# Minibinder variants against universal stress protein

The target was universal stress protein.

Target sequence: MSYQNILVPVDGSDISFSALKHAASIAKALGSKVTAISVVADDPFAAADFYYSPDMLKEYIKEAVKSAEEALEKAKKIAEEAGVQIETQVVRNAVSAETVTQTADSLKTDLIVMGSHGRKGFQKFFLGSFAQDVLGQTQIPVLIVKQ

Starting binder sequence: EPEEILMQFEYRGRYLVFVKRGDDYEIRILDITGPDPKLLVYLQAPATDKNLRNAKVLFEVLKEKIIAQ

A model of the two together, with the target as the first chain:
Amino acid sequence: MSYQNILVPVDGSDISFSALKHAASIAKALGSKVTAISVVADDPFAAADFYYSPDMLKEYIKEAVKSAEEALEKAKKIAEEAGVQIETQVVRNAVSAETVTQTADSLKTDLIVMGSHGRKGFQKFFLGSFAQDVLGQTQIPVLIVKQ
Amino acid sequence: EPEEILMQFEYRGRYLVFVKRGDDYEIRILDITGPDPKLLVYLQAPATDKNLRNAKVLFEVLKEKIIAQ
Repeated sequence: MSYQNILVPVDGSDISFSALKHAASIAKALGSKVTAISVVADDPFAAADFYYSPDMLKEYIKEAVKSAEEALEKAKKIAEEAGVQIETQVVRNAVSAETVTQTADSLKTDLIVMGSHGRKGFQKFFLGSFAQDVLGQTQIPVLIVKQ
Repeated sequence: EPEEILMQFEYRGRYLVFVKRGDDYEIRILDITGPDPKLLVYLQAPATDKNLRNAKVLFEVLKEKIIAQ
């Protein structure tokens, strides 16, 4: 069976939602399961040189999770408009290619569909560094959406 | 790197191509209406027998999507 389990990283950017639309279209044609994920770091300030209270960190994480859930809810609605029901998951781990490839492995993913760039949208080259890292770290086929 | 074209399709300014390049299969959809082709969609997969079969299926799905637009 071709591409039974499709993983779509979603970070709230327009290109990540375009990637989701492509994944939904493929899933409709092939009868695939689609899982959209949004990654939220456990400690987004790990590299920062400042002090914060546990309550401040907890509140920041709460807002980050809320933002991730909103992006995933939008992904659900986009897929529903295309006639496809998807699964969604907030993933608590470092924002990295390793998180994407490890999640793909755990979900038995056989196709990753993702945007060519992230929230910055600044890259004028073919691929942002995140997409390049994912391509370099997995043997799972990767479909990159540029528009 | 040299590449071998395995399948290709052109329709109304969209060019869909499936190639083998080195140890990888690639599928590209290009907008060719202007002087410089623009890449719209790009698949990369290791060149295995499973991925050959799956890429052929995906090629047909993408072809139908191009025709329907």

All structures and binding effects described here, however plausible, were computed rather than measured.

## Trial 1: V41->A

The mutation V41->A, in binder strand 4, was predicted to be damaging, so the starting design remained the parent sequence, the best so far. Valine had rested against target L143, whereas alanine met target V145. Binder L40 gained a backbone hydrogen bond with target Q147, which apparently did not repay the loss of hydrophobic packing.

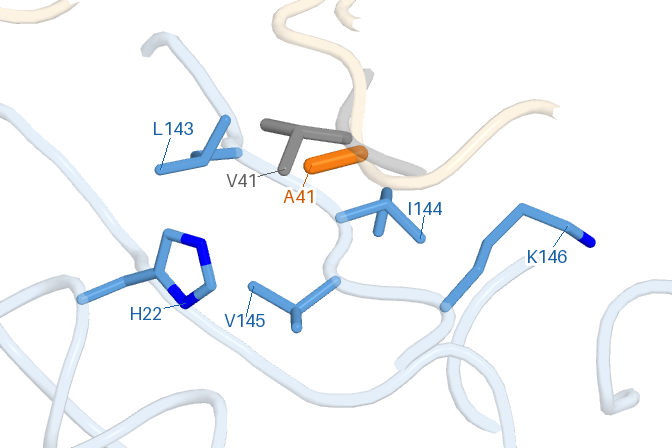
V41->A near target H22, L143 and V145, with the old side chain gray, the new one orange and target residues blue. Only one of the repeated predictions is pictured each time, with dashes for its possible hydrogen bonds; the description keeps to bonds found in a majority of the models.

## Trial 2: N54->Y

With N54->Y, in binder helix 1, the modelled interface deteriorated sharply. Tyrosine still lay against target S2 and Y3, but traded asparagine's hydrogen bond to S2 for one to the backbone of target M1. The large ring probably fitted this spot less well than a small amide.

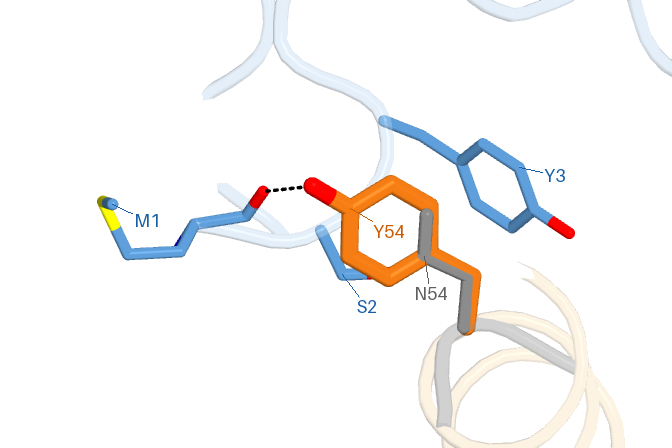
N54->Y beside target M1, S2 and Y3.

## Trial 3: L40->Q

L40->Q, in strand 4, made the design far less likely to bind, by the model. Leucine had contacted target Q147 and shared a backbone hydrogen bond with target K146. The variant could not be placed reliably, perhaps because this stretch of strand needed a nonpolar side chain for support.

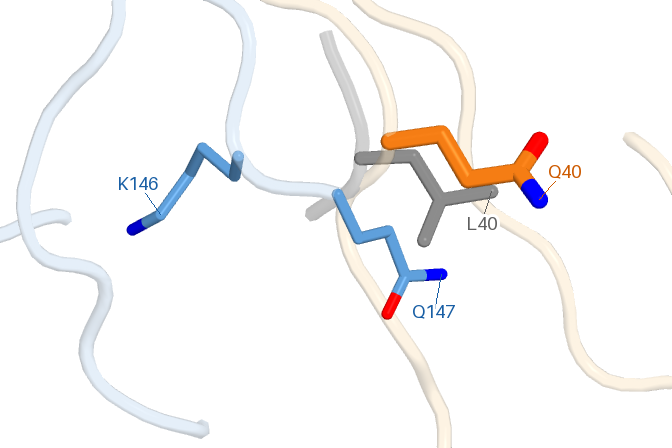
L40->Q with target K146 and Q147.

## Trial 4: L43->V

L43->V, also in strand 4, was predicted to be advantageous and entered the parent sequence. Valine preserved the contact with target L143. Binder V41 gained a contact with target H22 and binder N54 a backbone hydrogen bond to target Y3, although binder Y42 lost its packing against target I144. Valine's compact shape and preference for strands may have helped seat the binder.

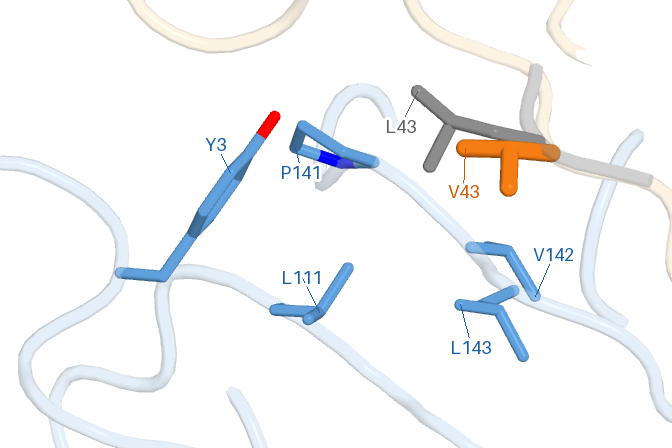
L43->V among target Y3, L111, P141, V142 and L143.

## Trial 5: L39->F

L39->F, in strand 4, was expected to reduce affinity. Leucine had only grazed target K146, while phenylalanine pressed against it, and binder Y42 regained its packing with target I144. These added contacts did not explain the decline.

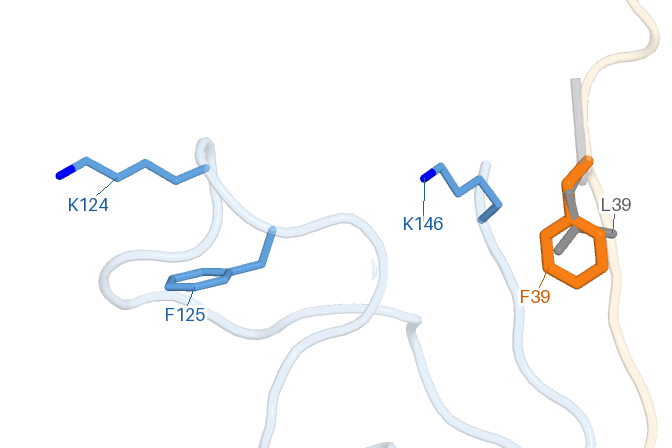
L39->F near target K124, F125 and K146.

## Trial 6: D24->N

The modelled interface improved with D24->N, in strand 3, and the mutation was carried forward. Neither residue made a consistent contact with the target. Removing a negative charge may have acted indirectly, but the contacts offered no explanation.

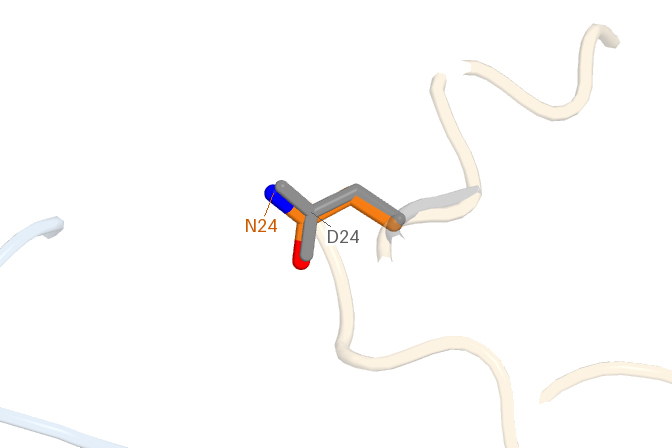
D24->N, with no target residue near enough to draw.

## Trial 7: L40->V

L40->V was predicted to be tolerated, but brought no clear gain and was not kept. Valine retained both the backbone hydrogen bond with target K146 and the contact with target Q147. Alongside the glutamine result, this suggested that nonpolar character mattered more here than length.

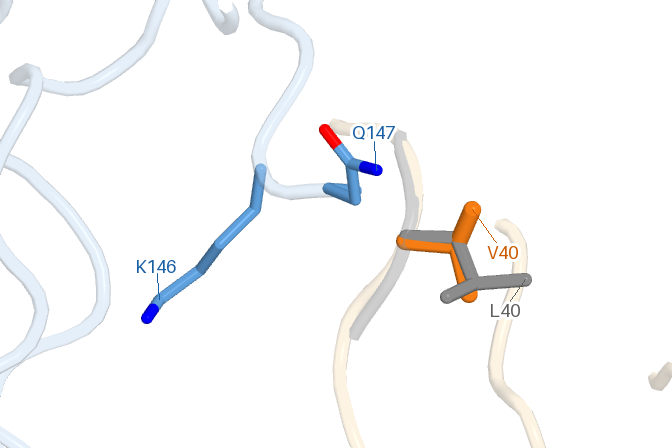
L40->V beside target K146 and Q147.

## Trial 8: L30->F

L30->F, in strand 3, left expected affinity about the same and was not adopted. Leucine had no lasting contact with the target, and phenylalanine merely brushed target F125, probably too lightly to matter.

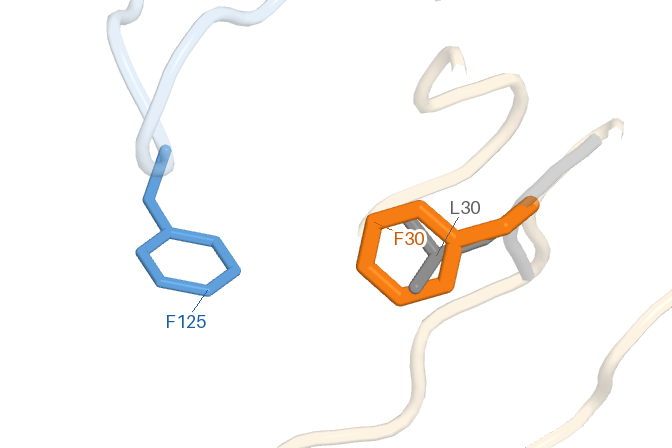
Binder L30->F near target F125.

## Trial 9: A45->Q

A45->Q, in strand 4, made binding less likely, by the model. Glutamine stayed against target P141 and added a hydrogen bond to target Y3. However, binder N54 lost its backbone bond to that tyrosine, and binder V41 and V57 lost contact with target H22 and S2, respectively. Making room for the longer side chain seemed to disturb the surrounding fit.

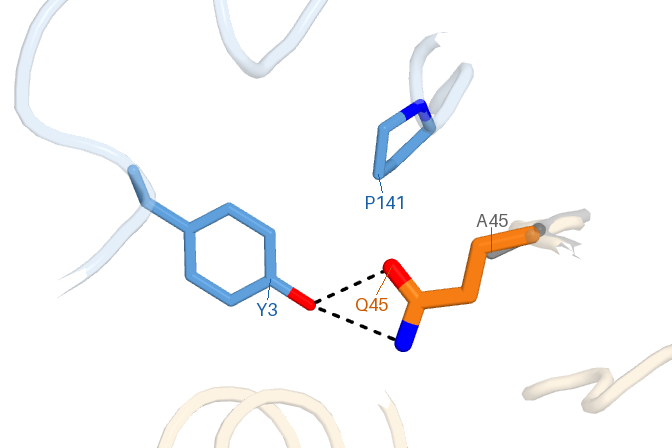
A45->Q with target Y3 and P141.

## Trial 10: V61->L

V61->L, in helix 1, was predicted to be neutral, and the parent sequence kept valine. Leucine held on to target A29 and L30 but not I26. Binder L58 gained target L143 as a partner while binder K65 lost target S25, so the shifts may have cancelled out.

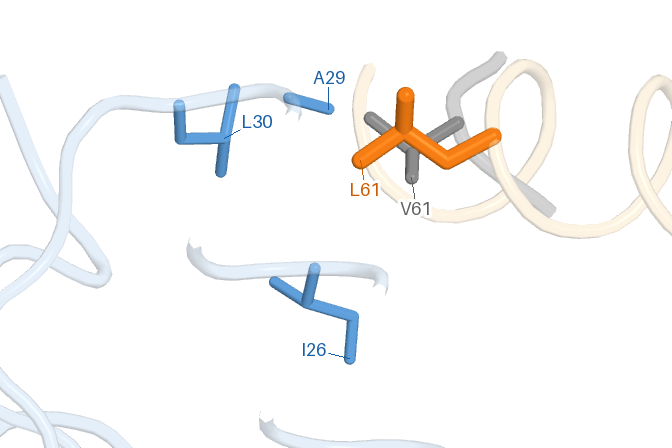
V61->L near target I26, A29 and L30.

## Trial 11: L58->G

L58->G, in helix 1, was expected to reduce affinity greatly. Leucine had nestled against target Y3 and I26, and the variant had no dependable binding position. Glycine removed the hydrophobic side chain altogether and may also have loosened the helix.

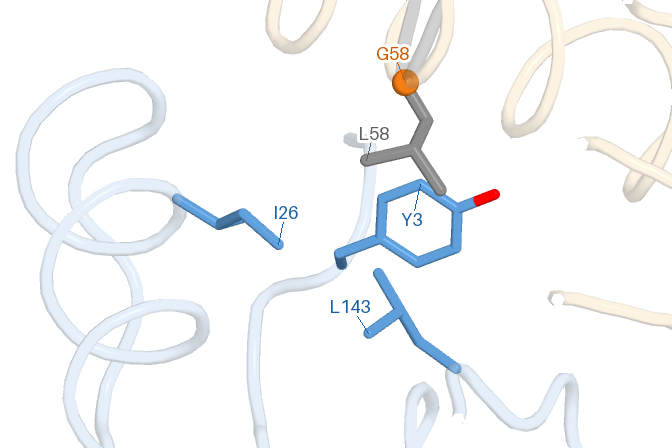
L58->G laid onto the parent sequence's pose, with target Y3, I26 and L143.

## Trial 12: Q44->Y

The modelled interface deteriorated severely with Q44->Y, in strand 4. Like glutamine, tyrosine contacted target L135 and shared a backbone hydrogen bond with target V142. Binder L39 lost its contact with target F126, but that alone hardly explained so large a decline.

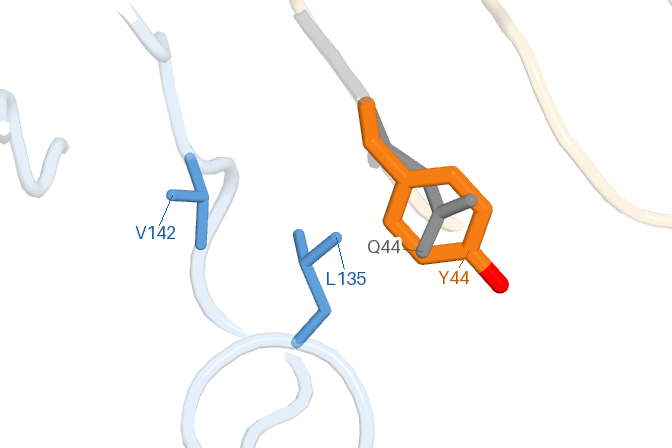
Q44->Y beside target L135 and V142.

## Trial 13: N54->L

N54->L was predicted to be highly damaging. Leucine kept the packing and backbone hydrogen bond with target Y3 but lost hold of target S2, and binder L58 parted from target I26. Since leucine is close to asparagine in size, the missing polar amide was a likely cause.

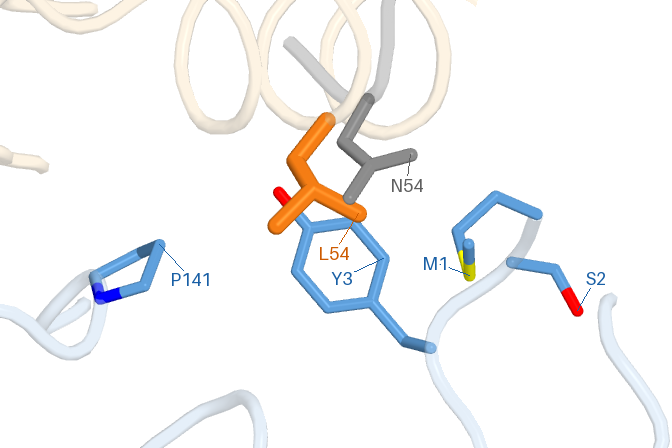
N54->L among target M1, S2, Y3 and P141.

## Trial 14: Q44->M

Q44->M was expected to reduce affinity, though less than tyrosine had. The contacts with target L135 and V142 again survived, and binder L39 again lost target F126. This position may have preferred a polar side chain, accommodating flexible methionine more easily than a rigid ring.

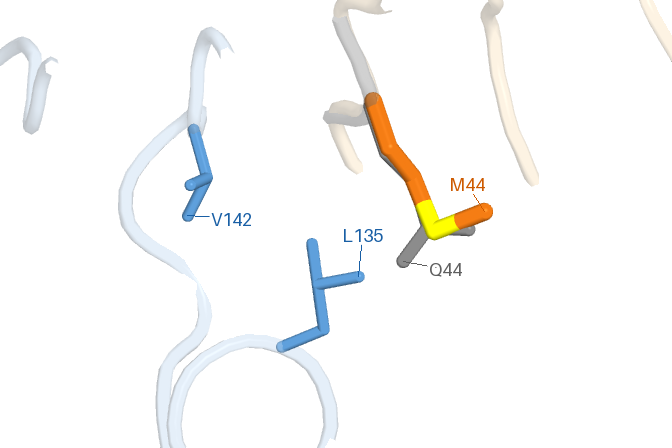
Q44->M with target L135 and V142.

## Trial 15: V43->D

V43->D left the design much less likely to bind, by the model. Valine had sat against target L143, whereas the aspartate variant yielded no trustworthy arrangement of the complex. Burying a charge against this hydrophobic surface was probably costly, and aspartate is also poorly suited to strands.

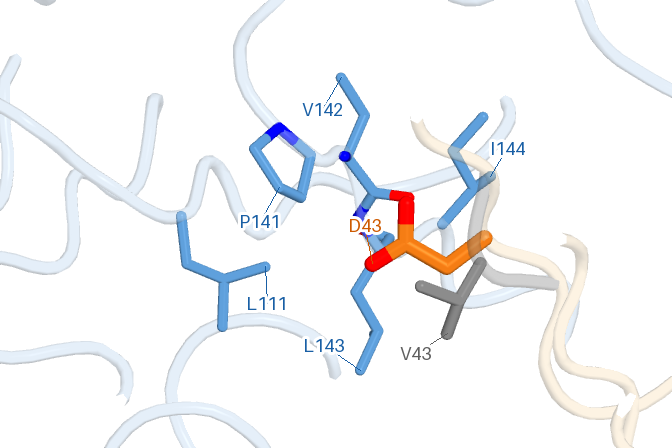
V43->D laid onto the parent sequence's pose, with target L111 and P141 through I144.

## Trial 16: K65->M

K65->M, in helix 1, was expected to enhance affinity and joined the parent sequence. Methionine kept lysine's contact with target S25 and added target H22, although binder V41 lost H22 and binder L39 lost target F126. A long, uncharged side chain plausibly lay more comfortably along the target helix.

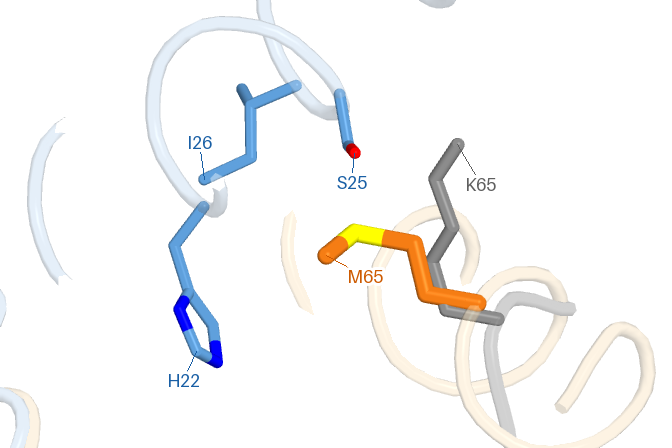
K65->M near target H22, S25 and I26.

## Trial 17: L39->Q

L39->Q was predicted to be tolerated, without enough benefit to be kept. Both side chains leaned against target K146. This position appeared to accept polarity more readily than the aromatic bulk tried earlier.

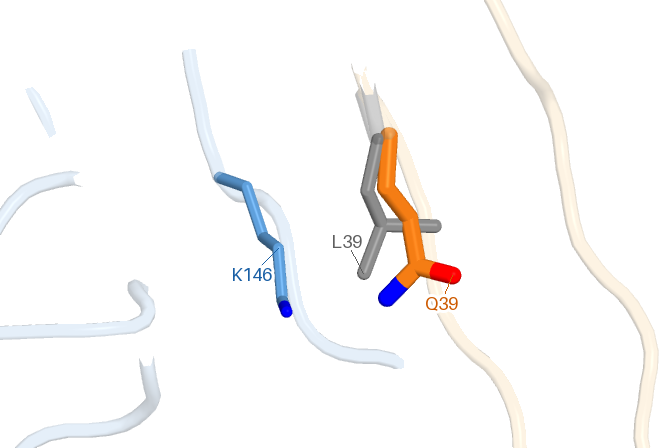
L39->Q beside target K146.

## Trial 18: N54->I

With N54->I, the modelled interface deteriorated greatly. Isoleucine lost the hydrogen bonds to target S2 and Y3 and only skimmed target Q4, D110 and P141. New contacts from binder N51 to target Q139 and P141, and from binder L58 to target L143, apparently could not compensate. Every replacement of N54 had lost the hydrogen bond to target S2, suggesting that it mattered.

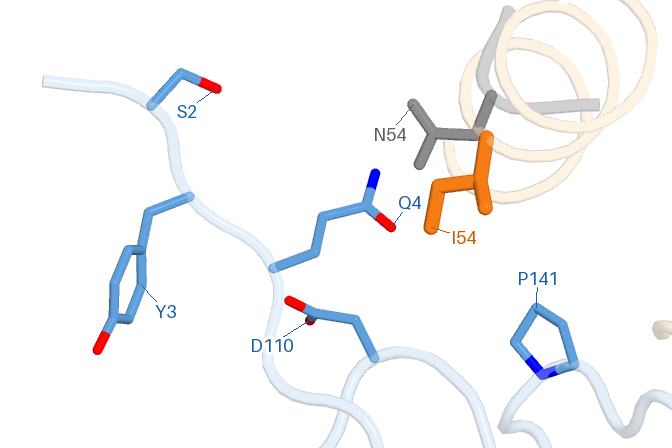
N54->I among target S2, Y3, Q4, D110 and P141.

## The final design

The best design combined L43->V, D24->N and K65->M, and was far more likely to bind than the starting design, by the model.

Final binder sequence: EPEEILMQFEYRGRYLVFVKRGDNYEIRILDITGPDPKLLVYVQAPATDKNLRNAKVLFEVLKEMIIAQ

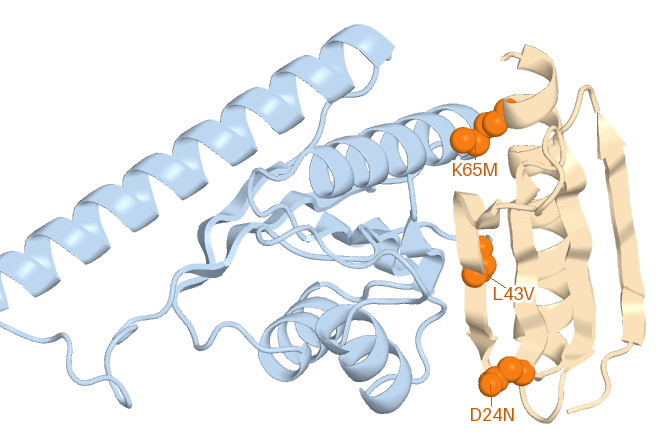
The final complex, with the target pale blue, the binder pale orange and the side chains changed from the start as orange spheres.

## What this target wants from a binder

The predictions favored a binder strand that paired with the target's backbone, joining binder L40, Y42 and Q44 to target K146, I144 and V142. Along it, they preferred modest nonpolar side chains: leucine or valine at 40, valines at 41 and 43 against target L143, and alanine at 45 against target P141. Glutamine was the best residue tried at 44.

On the binder helix, they favored asparagine at 54 for hydrogen bonding to target S2, followed by a hydrophobic face: leucine at 58 against target Y3 and I26, valine or leucine at 61 against target A29 and L30, and methionine at 65 against target H22 and S25. Away from the interface, asparagine was preferred to aspartate at 24.

The predictions argued against a negative charge at binder position 43, glutamine at 40 or 45, aromatic rings at 39, 44 or 54, aliphatic residues at 54, and trimming the side chains at 41 or 58. An added contact was no guarantee of a better modelled interface, particularly when established ones were lost.